Mutations in a nanobody modelled against the Arabidopsis molybdopterin synthase sulfur carrier subunit

The surface covered by the nanobody comprised two strands of the Arabidopsis molybdopterin synthase sulfur carrier subunit, their neighboring loops and the margin of a helix. It mixed charged side chains with small hydrophobic patches and accessible backbone. Structures and effects alike were computed, not measured, with each outcome reflecting how favorably a predicted interface was rated. Numbering runs sequentially along each chain and follows no antibody scheme.

Target: MDKEVTKIESDDTSSVEIKVLLFARARELTGVPDLTLKMPSGSTTQKCLDELVLKFPSLEEVRSCVVLALNEEYTTDSAIVQHRDELAIIPPISGG

Starting nanobody: QVQLVESGGGLAKPGGSLRLSCVATGTLSNITRMGWYRQAPGKDRELVAEILSDGSRYYADSVKGRFTISRDDAKNAVYLQMSDLKSEDTAVYYCNIEDSPDYGVIINPYDYWGQGTRVTVSS

The two are predicted to dock like this:
């Protein structure tokens, strides 16, 4: 029998914390491979990217061409992030 | 240096209650998140509950409705009120604190762990 998977559920929340993974040029532009981002509950992946660009203006260089993944699955700019999600920022690899 | 001191563990009967406490001492910037994890023998450590600096609370499904997390920022303390205890709650419980000077975007936070306090639930 499969083990029960313990799911974290909010009792009363106004914010979430997610882990942001920064690859390729995004890692170069920010200087870090990852960070934690605190966002209001209900925030979209687009709002997360907007907040990252506010903190790291250099990310404007790649904002329009990055691919986003939530929890290792490609996603759109309108997906809602949940507490402890992992959001990957994946710019294109040059030379390809 | 930051040290976490846990207390409140012990032996309880099914249906009983325990209150775990964890107090952080040392130089802290801004405690962004506090929480409790547990590890039963032969099992992976799992998150039990956590509370963010804005008071947002998260609970594992297995404890929701029975456990309550709270924090006292004046004392740099986090508490876990455990009620309606069951044998499957038997584990070593670890306090965890995330500290960072950052807001909103947190880079390289300091992550601190207590030594653990044992909770045993048996008839």
């Amino acid at each position: 029998m499969d083990k029960e998977v313990t799911k974290i559920e909010s009792d009363d929340t106004s914010s979430v914390e997610i882990k942001v993974l920064l690859f390729a040029r995004a890692r170069e532009l920010t200087g870090v491979p990852d960070l934690t981002l605190k966002m209001p509950s209900g925030s979209t992946t687009q709002k997360c990217l907007d907040e990252l660009v506010l903190k790291f203006p250099s990310l404007e260089e790649v904002r329009s061409c990055v691919v986003l993944a939530l929890n290792e699955e490609y996603t759109t700019d309108s997906a809602i992030v949940q507490h402890r999600d992992e959001l990957a920022i994946i710019p294109p690899i040059s030379g390809g | 240096q930051v040290q976490l001191v846990e207390s409140g563990g012990g032996l309880a009967k099914p249906g009983g209650s325990l209150r775990l406490s964890c107090v952080a001492t040392g130089t802290l910037s801004n405690i962004t998140r506090m929480g409790w994890y547990r590890q039963a023998p032969g099992k992976d450590r799992e998150l039990v509950a956590e509370i963010l600096s804005d008071g947002s609370r998260y609970y594992a499904d297995s404890v929701k409705g029975r456990f309550t997390i709270s924090r006292d920022d004046a004392k740099n303390a986090v508490y876990l009120q455990m009620s309606d205890l069951k044998s499957e709650d038997t584990a070593v419980y670890y306090c965890n604190i995330e500290d960072s000077p950052d807001y909103g975007v947190i880079i390289n936070p300091y992550d601190y762990w207590g030594q653990g306090t044992r909770v045993t639930v048996s008839s």

In the starting model, CDR2 lay along target residues 9 to 17 and against target H83, while CDR3 formed backbone hydrogen bonds with target T36 and K38. Binder R33 and E50 made salt bridges with target E17 and R84, respectively. Each mutant was built from and compared with the current lead, initially this starting design.

Mutant 1. Y58F, in CDR2, was predicted to improve binding. The tyrosine had rested against target I8, S10, T13 and H83 and hydrogen-bonded to the backbone of target S15, whereas phenylalanine kept only the contact with H83. The hydroxyl therefore appeared dispensable, although a loss of contacts did not explain the gain. This mutant became the current lead.

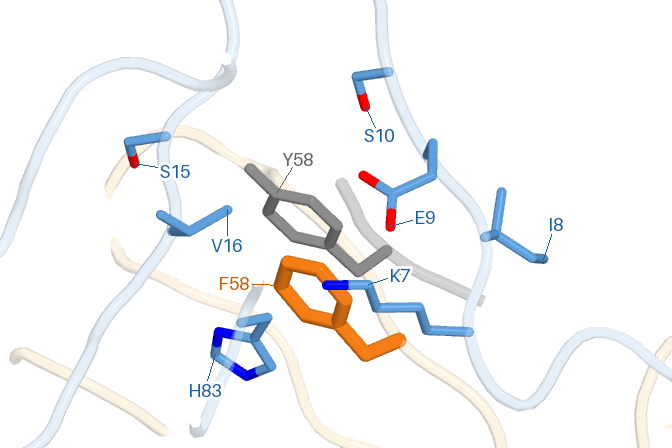
Y58F near target I8, S10, S15 and H83, with the old side chain gray, the new one orange and target residues blue. Throughout, dashed lines are the polar contacts of just the one model drawn; some don't hold up in repeat predictions, and the text doesn't count them.

Mutant 2. R33Y+S53M+R57D scored far below the current lead and was discarded. Binder S53 had hydrogen-bonded to target K38, R33 in CDR1 had sat near the like-charged target R84, and R57 had only grazed target I8. The mutant could not be placed reliably on the target. Methionine could not have reproduced the serine's hydrogen bond, but that was only one possible cause.

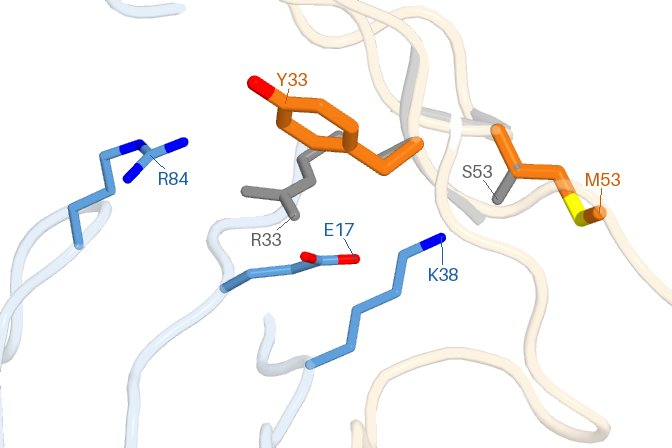
R33Y and S53M laid onto the earlier pose, with target E17, K38 and R84.

Mutant 3. R57K was predicted to be tolerated, scoring about level with the current lead. Arginine at this CDR2 position had scarcely reached target I8, and the lysine formed a main-chain hydrogen bond with target D12. Such a bond requires no particular side chain, and the positive charge was conserved, which may explain the neutral result. The mutation was not retained.

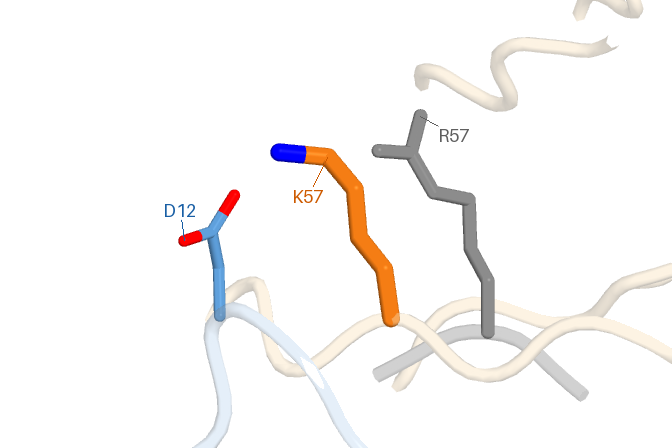
R57K beside target D12.

Mutant 4. L52Q+G104A+I107P was expected to reduce affinity sharply and was set aside. Binder L52 had lain against target V16, E17 and H83. In CDR3, G104 had paired with the backbone of target K38, and I107 had brushed target V32, L35 and F56. No dependable binding mode emerged. A polar glutamine on the CDR2 packing surface or a proline constraining CDR3 could have been responsible.

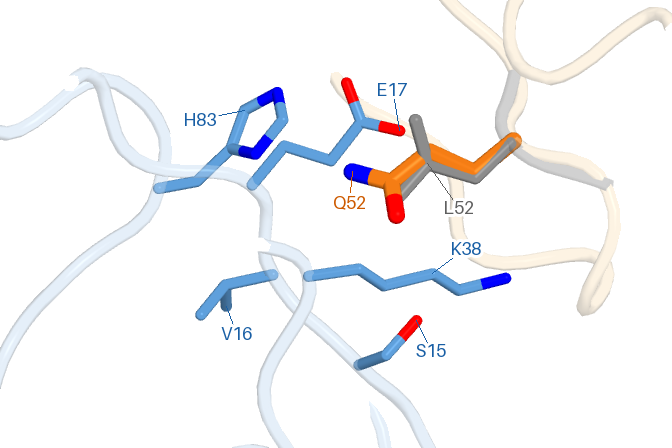
L52Q superimposed on the earlier pose, with target V16, E17 and H83.

Mutant 5. R33N+L52F+D54E was predicted to be highly damaging, and the current lead stood. Binder D54 had hydrogen-bonded to both the side chain and backbone of target S15, close to where L52 met the same strand. The mutant's position was too uncertain to assign contacts. Both CDR2 replacements were larger and may have spoiled a close fit, though the removal of binder R33 could also have mattered.

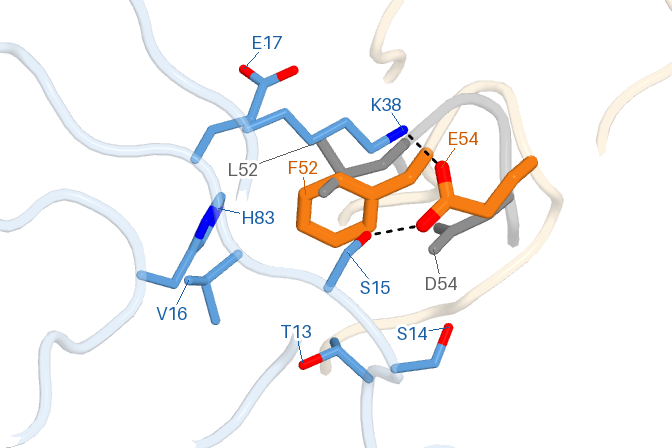
L52F and D54E with target S15, V16, E17 and H83.

Mutant 6. T32V+F58Y+G104Y scored far above the current lead and replaced it. Binder Y104 preserved the glycine's backbone bond to target K38 and added packing against that residue, plausibly by laying its ring along the lysine's aliphatic stem. The restored Y58 again engaged target T13, S15 and H83, while V32 in CDR1, like threonine, hardly met target E17. Binder V105 gained contact with target F56, and binder E98 no longer lay close to the like-charged E17. The new ring at 104 was an attractive explanation, but was not tested alone.

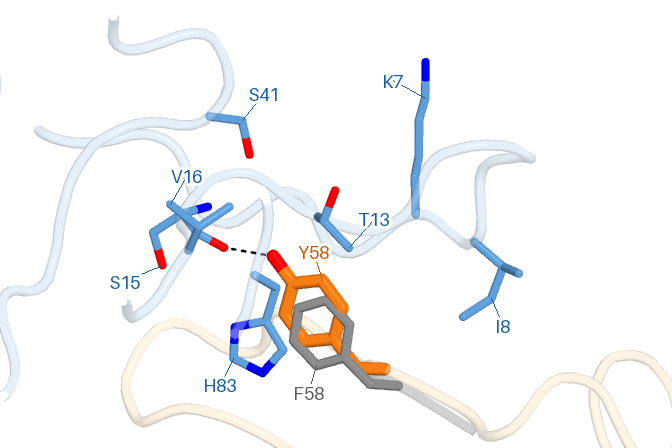
F58Y with target T13, S15 and H83.

Mutant 7. G55R+Y104V+I107F was predicted to impair binding severely and was not kept. Binder G55 had been at the fringe of target D12, Y104 against target K38 and I107 against target L35. No trustworthy arrangement of the complex was obtained. Losing a flexible CDR2 glycine, removing the tyrosine ring or crowding the L35 contact were all possible causes.

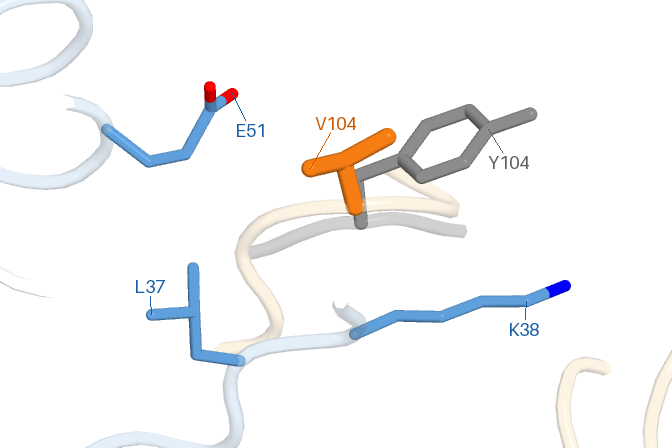
Y104V near target L37, K38 and E51.

Mutant 8. For S29D+R57K+Y104T, affinity was expected to fall, so the current lead was unchanged. Binder T104 maintained the backbone bond to target K38 but packed against target E51 instead of the lysine. K57 lacked the salt bridge that R57 had made with target D12 in the current lead, and CDR1 position 29 made no consistent contact with either side chain. Either lost interaction could have contributed.

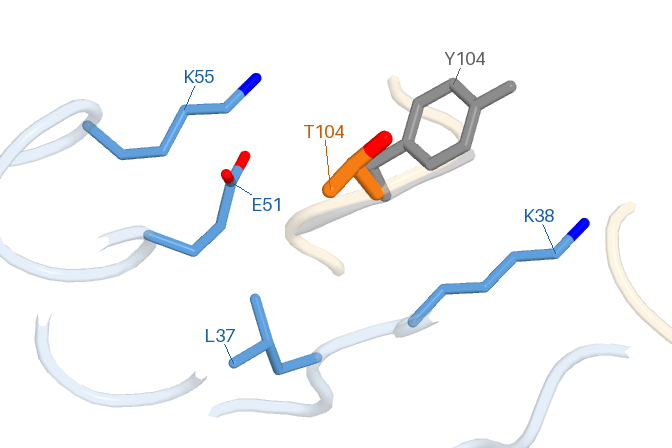
Y104T with target K38, E51 and K55.

Mutant 9. S53D+Y103P+I106L was predicted to be advantageous and became the current lead. Binder D53 turned a hydrogen bond with target K38 into a salt bridge, a natural match for an exposed lysine. In CDR3, P103 remained as marginal to K38 as the tyrosine had been, and L106 kept the isoleucine's backbone bond and packing with target T36. Binder E98 again approached the like-charged target E17. The charge pair was the clearest gain, although proline might also have helped by stiffening the loop.

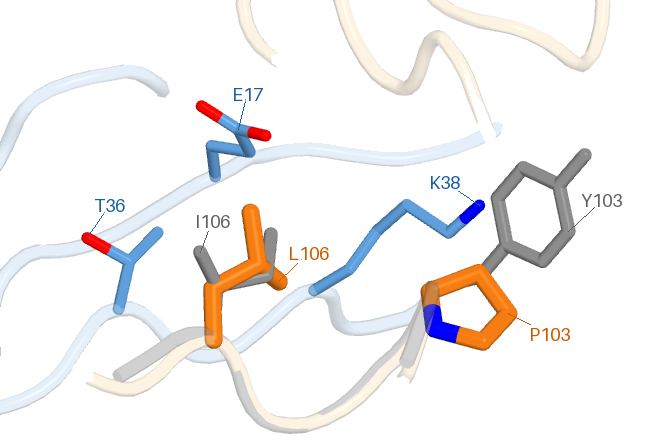
I106L and Y103P with target E17, T36 and K38.

Mutant 10. Y58L alone scored far below the current lead and was rejected. The binder's tyrosine had packed against target H83 and bonded to the backbone of target S15, but with leucine the complex had no well-defined geometry. Since phenylalanine had succeeded without the hydroxyl, the missing feature was probably the flat aromatic ring, which suits a histidine partner better than a branched chain does.

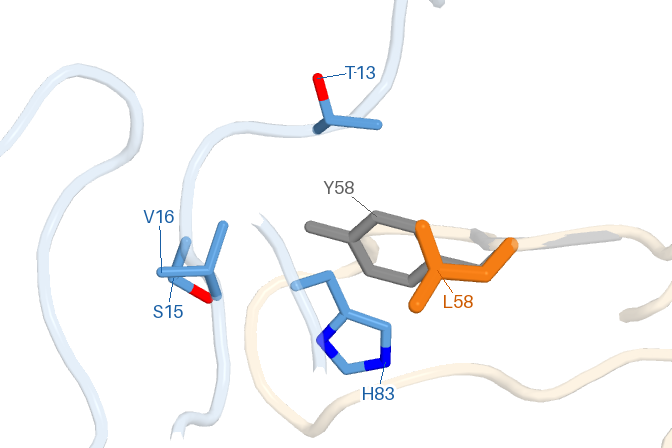
Y58L laid onto the earlier pose, with target S15, V16 and H83.

Mutant 11. With L28F+R57T+Y58F, binding was predicted to improve, and all three mutations were carried forward. Binder F58 gave up the bond to target S15 and packed against target V16 as well as H83, while the packing of binder L52 shifted from H83 to S15. Neither position 28 in CDR1 nor position 57 held a stable target contact before or after. The result agreed with mutant 1, without isolating Y58F in this background.

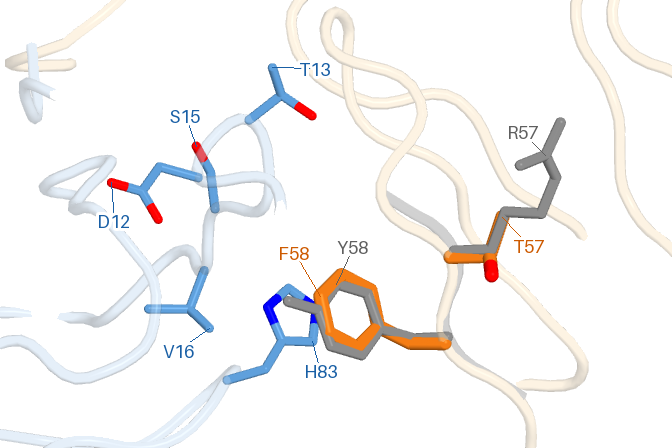
Y58F and R57T with target D12, S15, V16 and H83.

Mutant 12. D54L+E98R+Y104D was expected to reduce affinity greatly and was dropped. Binder D54 had anchored CDR2 to target S15, and Y104 had covered target K38. E98R in CDR3 removed a negative charge from beside target E17, an apparently sensible change, yet the mutant docked with little certainty. Any electrostatic benefit may have been outweighed by the loss of the aspartate's hydrogen bonds and the tyrosine's ring.

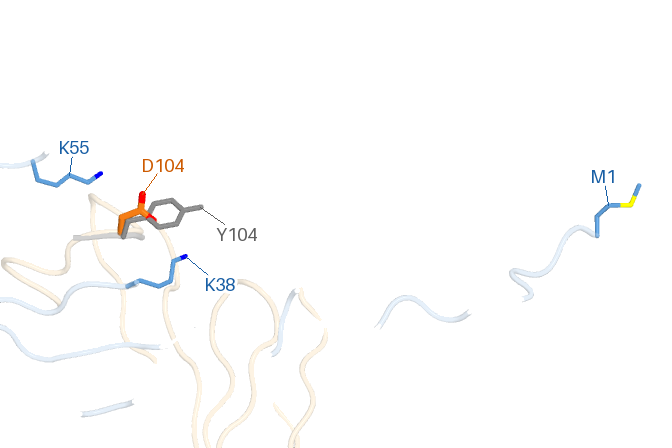
Y104D near target K38 and K55.

Mutant 13. F58Y+Y104S+L106I proved strongly damaging in the prediction and was not adopted. Binder S104 kept the backbone bond to target K38 and hydrogen-bonded to target K55, but no longer packed on K38. Y58 exchanged contact with target V16 for the bond to target S15, and I106 engaged target T36 as before. Binder L52 shifted from S15 and V16 toward target H83, with which binder E50 lost its packing. The added polar bonds apparently did not compensate.

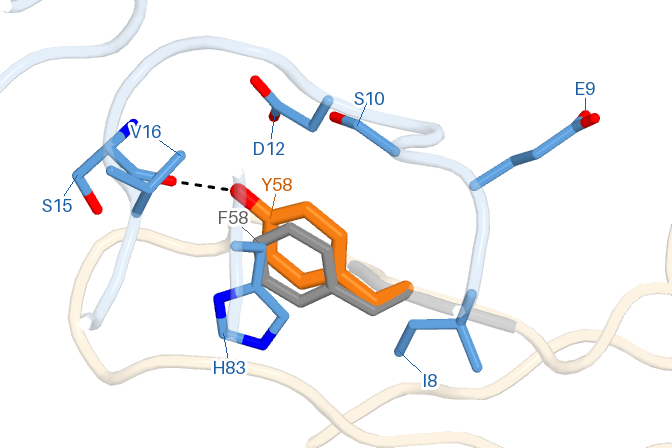
F58Y with target S15, V16 and H83, the old binder laid onto the new pose.

Mutant 14. F58Y+Y104G+L106I also scored far below the current lead, which remained in place. Binder G104 held only the backbone bond to target K38, Y58 again bonded to target S15, and I106 stayed against target T36. Because Y58 and I106 had both been present in the successful mutant 6, the missing ring at 104 was the likeliest cause of the decline.

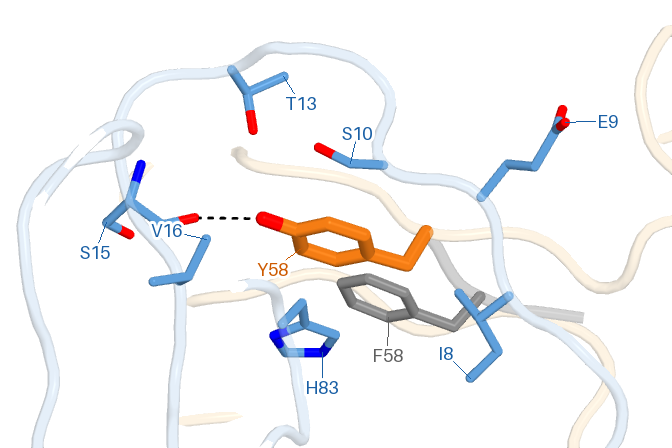
F58Y with target T13, S15, V16 and H83.

Mutant 15. A large impairment of binding was predicted for R33D+D53N+Y104H, which was discarded. The charge reversal at binder position 33 created a salt bridge with target R84, but replaced the one with target E17 by a likely repulsion. Binder N53 made only a hydrogen bond to target K38, and H104 bonded to its backbone without packing against it. The nanobody also shifted, and binder L47, E50 and L52 lost packing contacts, so no single cause could be assigned.

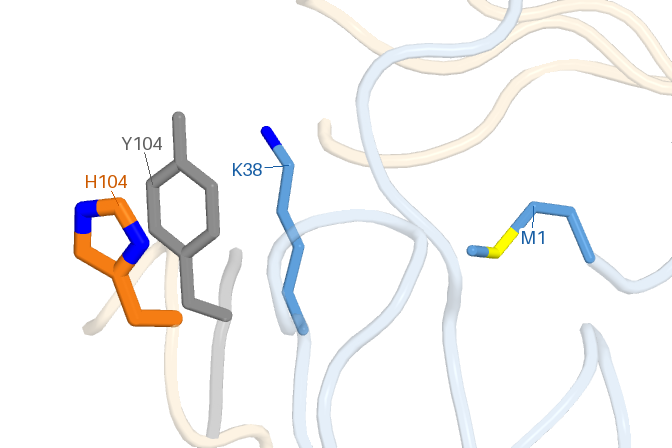
Y104H with target M1 and K38.

Mutant 16. S56T+P103I+Y104E was expected to lower affinity substantially and was not carried forward. Binder T56 preserved the CDR2 hydrogen bond to the backbone of target S15, and I103 stayed peripheral to target K38. E104 kept its backbone bond and gained a salt bridge with target K55, but approached the like-charged target E51 and gave up packing on K38. A charge in this mixed environment seemed a poor substitute for the ring.

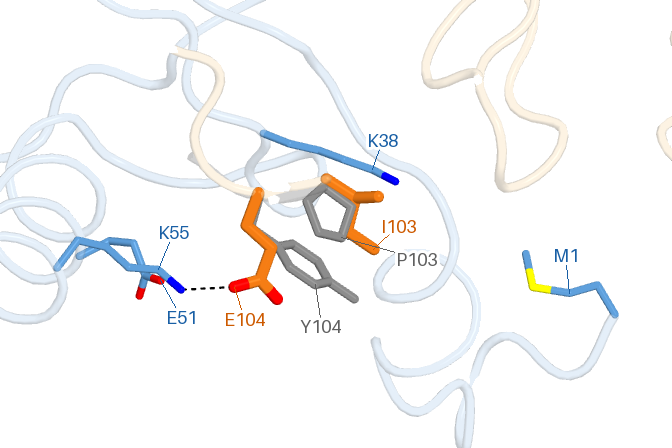
Y104E and P103I with target K38, E51 and K55.

Mutant 17. L52S+P103V+L106K fell far below the current lead in score and was set aside. Binder L52 had spanned target S15, V16 and E17, whereas serine only skimmed S15. V103 remained marginal to target K38. K106 kept its contacts with target T36 and added a salt bridge to E17, and binder D54 gained one with K38. As Y104 was still present, the lost leucine packing was a plausible cause, which the new charge pairs did not offset.

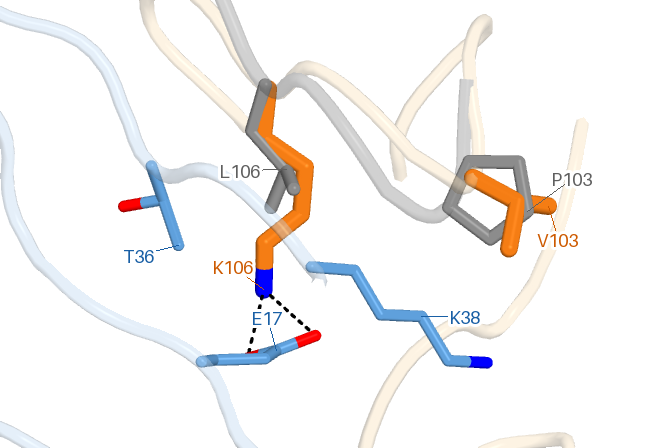
L106K and P103V with target E17, T36 and K38.

Mutant 18. S56K+Y104E+L106M was predicted to be very damaging and was not retained. Binder K56 lost the serine's hydrogen bond to the backbone of target S15, and E104 kept only the backbone bond to target K38. M106 reached target E17 as well as T36, while binder F58 lost contact with target V16. Modest new packing, including binder V105 on target F56, apparently failed to make up for weakening both loops.

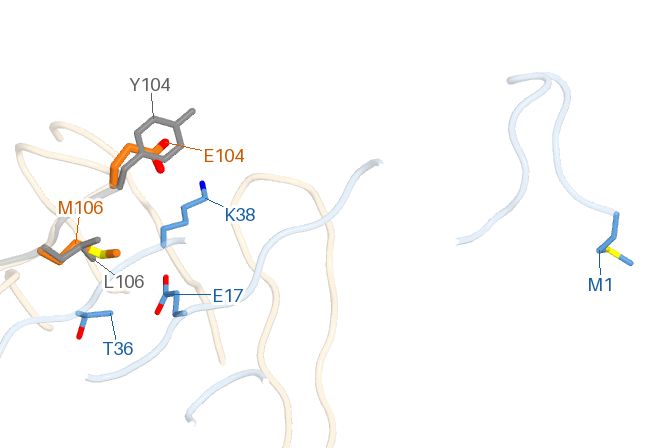
Y104E and L106M with target E17, T36 and K38.

The best design overall was mutant 11, carrying L28F+T32V+S53D+R57T+Y58F+Y103P+G104Y+I106L relative to the start. It scored far above the starting nanobody, and its interface was predicted with confidence.

Final nanobody: QVQLVESGGGLAKPGGSLRLSCVATGTFSNIVRMGWYRQAPGKDRELVAEILDDGSTFYADSVKGRFTISRDDAKNAVYLQMSDLKSEDTAVYYCNIEDSPDPYVLINPYDYWGQGTRVTVSS

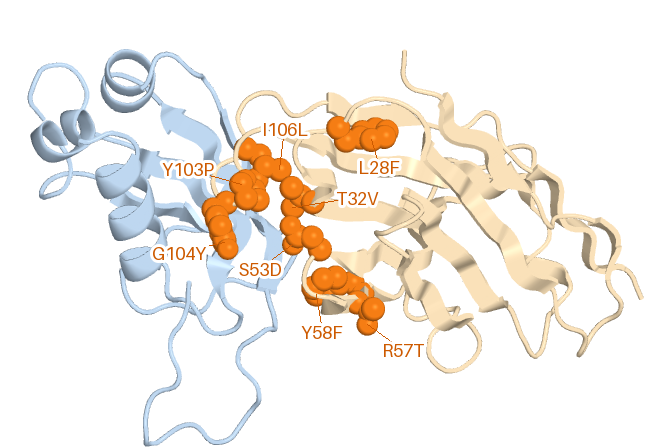
The whole final complex, with the target pale blue, the binder pale orange and side chains that differ from the start as orange spheres.

The predictions favored a binder that gripped both target strands. In CDR2, this meant an aromatic ring at 58 against target V16 and H83, preferably phenylalanine, together with leucine at 52 across target S15 to E17 and short hydrogen-bonding side chains at 54 and 56 facing S15. In CDR3, it meant backbone bonds from 104 and 106 to target K38 and T36, tyrosine at 104 packed against K38, and aliphatic residues at 105 to 107 over target L35 and T36. Binder R33, E50, D53 and D102 complemented target E17, R84, K38 and K55, respectively, while position 57 appeared permissive.

The models argued against leucine at 58, against replacing Y104 with smaller or acidic residues, and against trading packing for additional salt bridges. Mutants altering 33, 52, 54 or 56 also consistently fared poorly. Only positions 57 and 58 were mutated singly, so the other preferences remained inferences from combined mutations.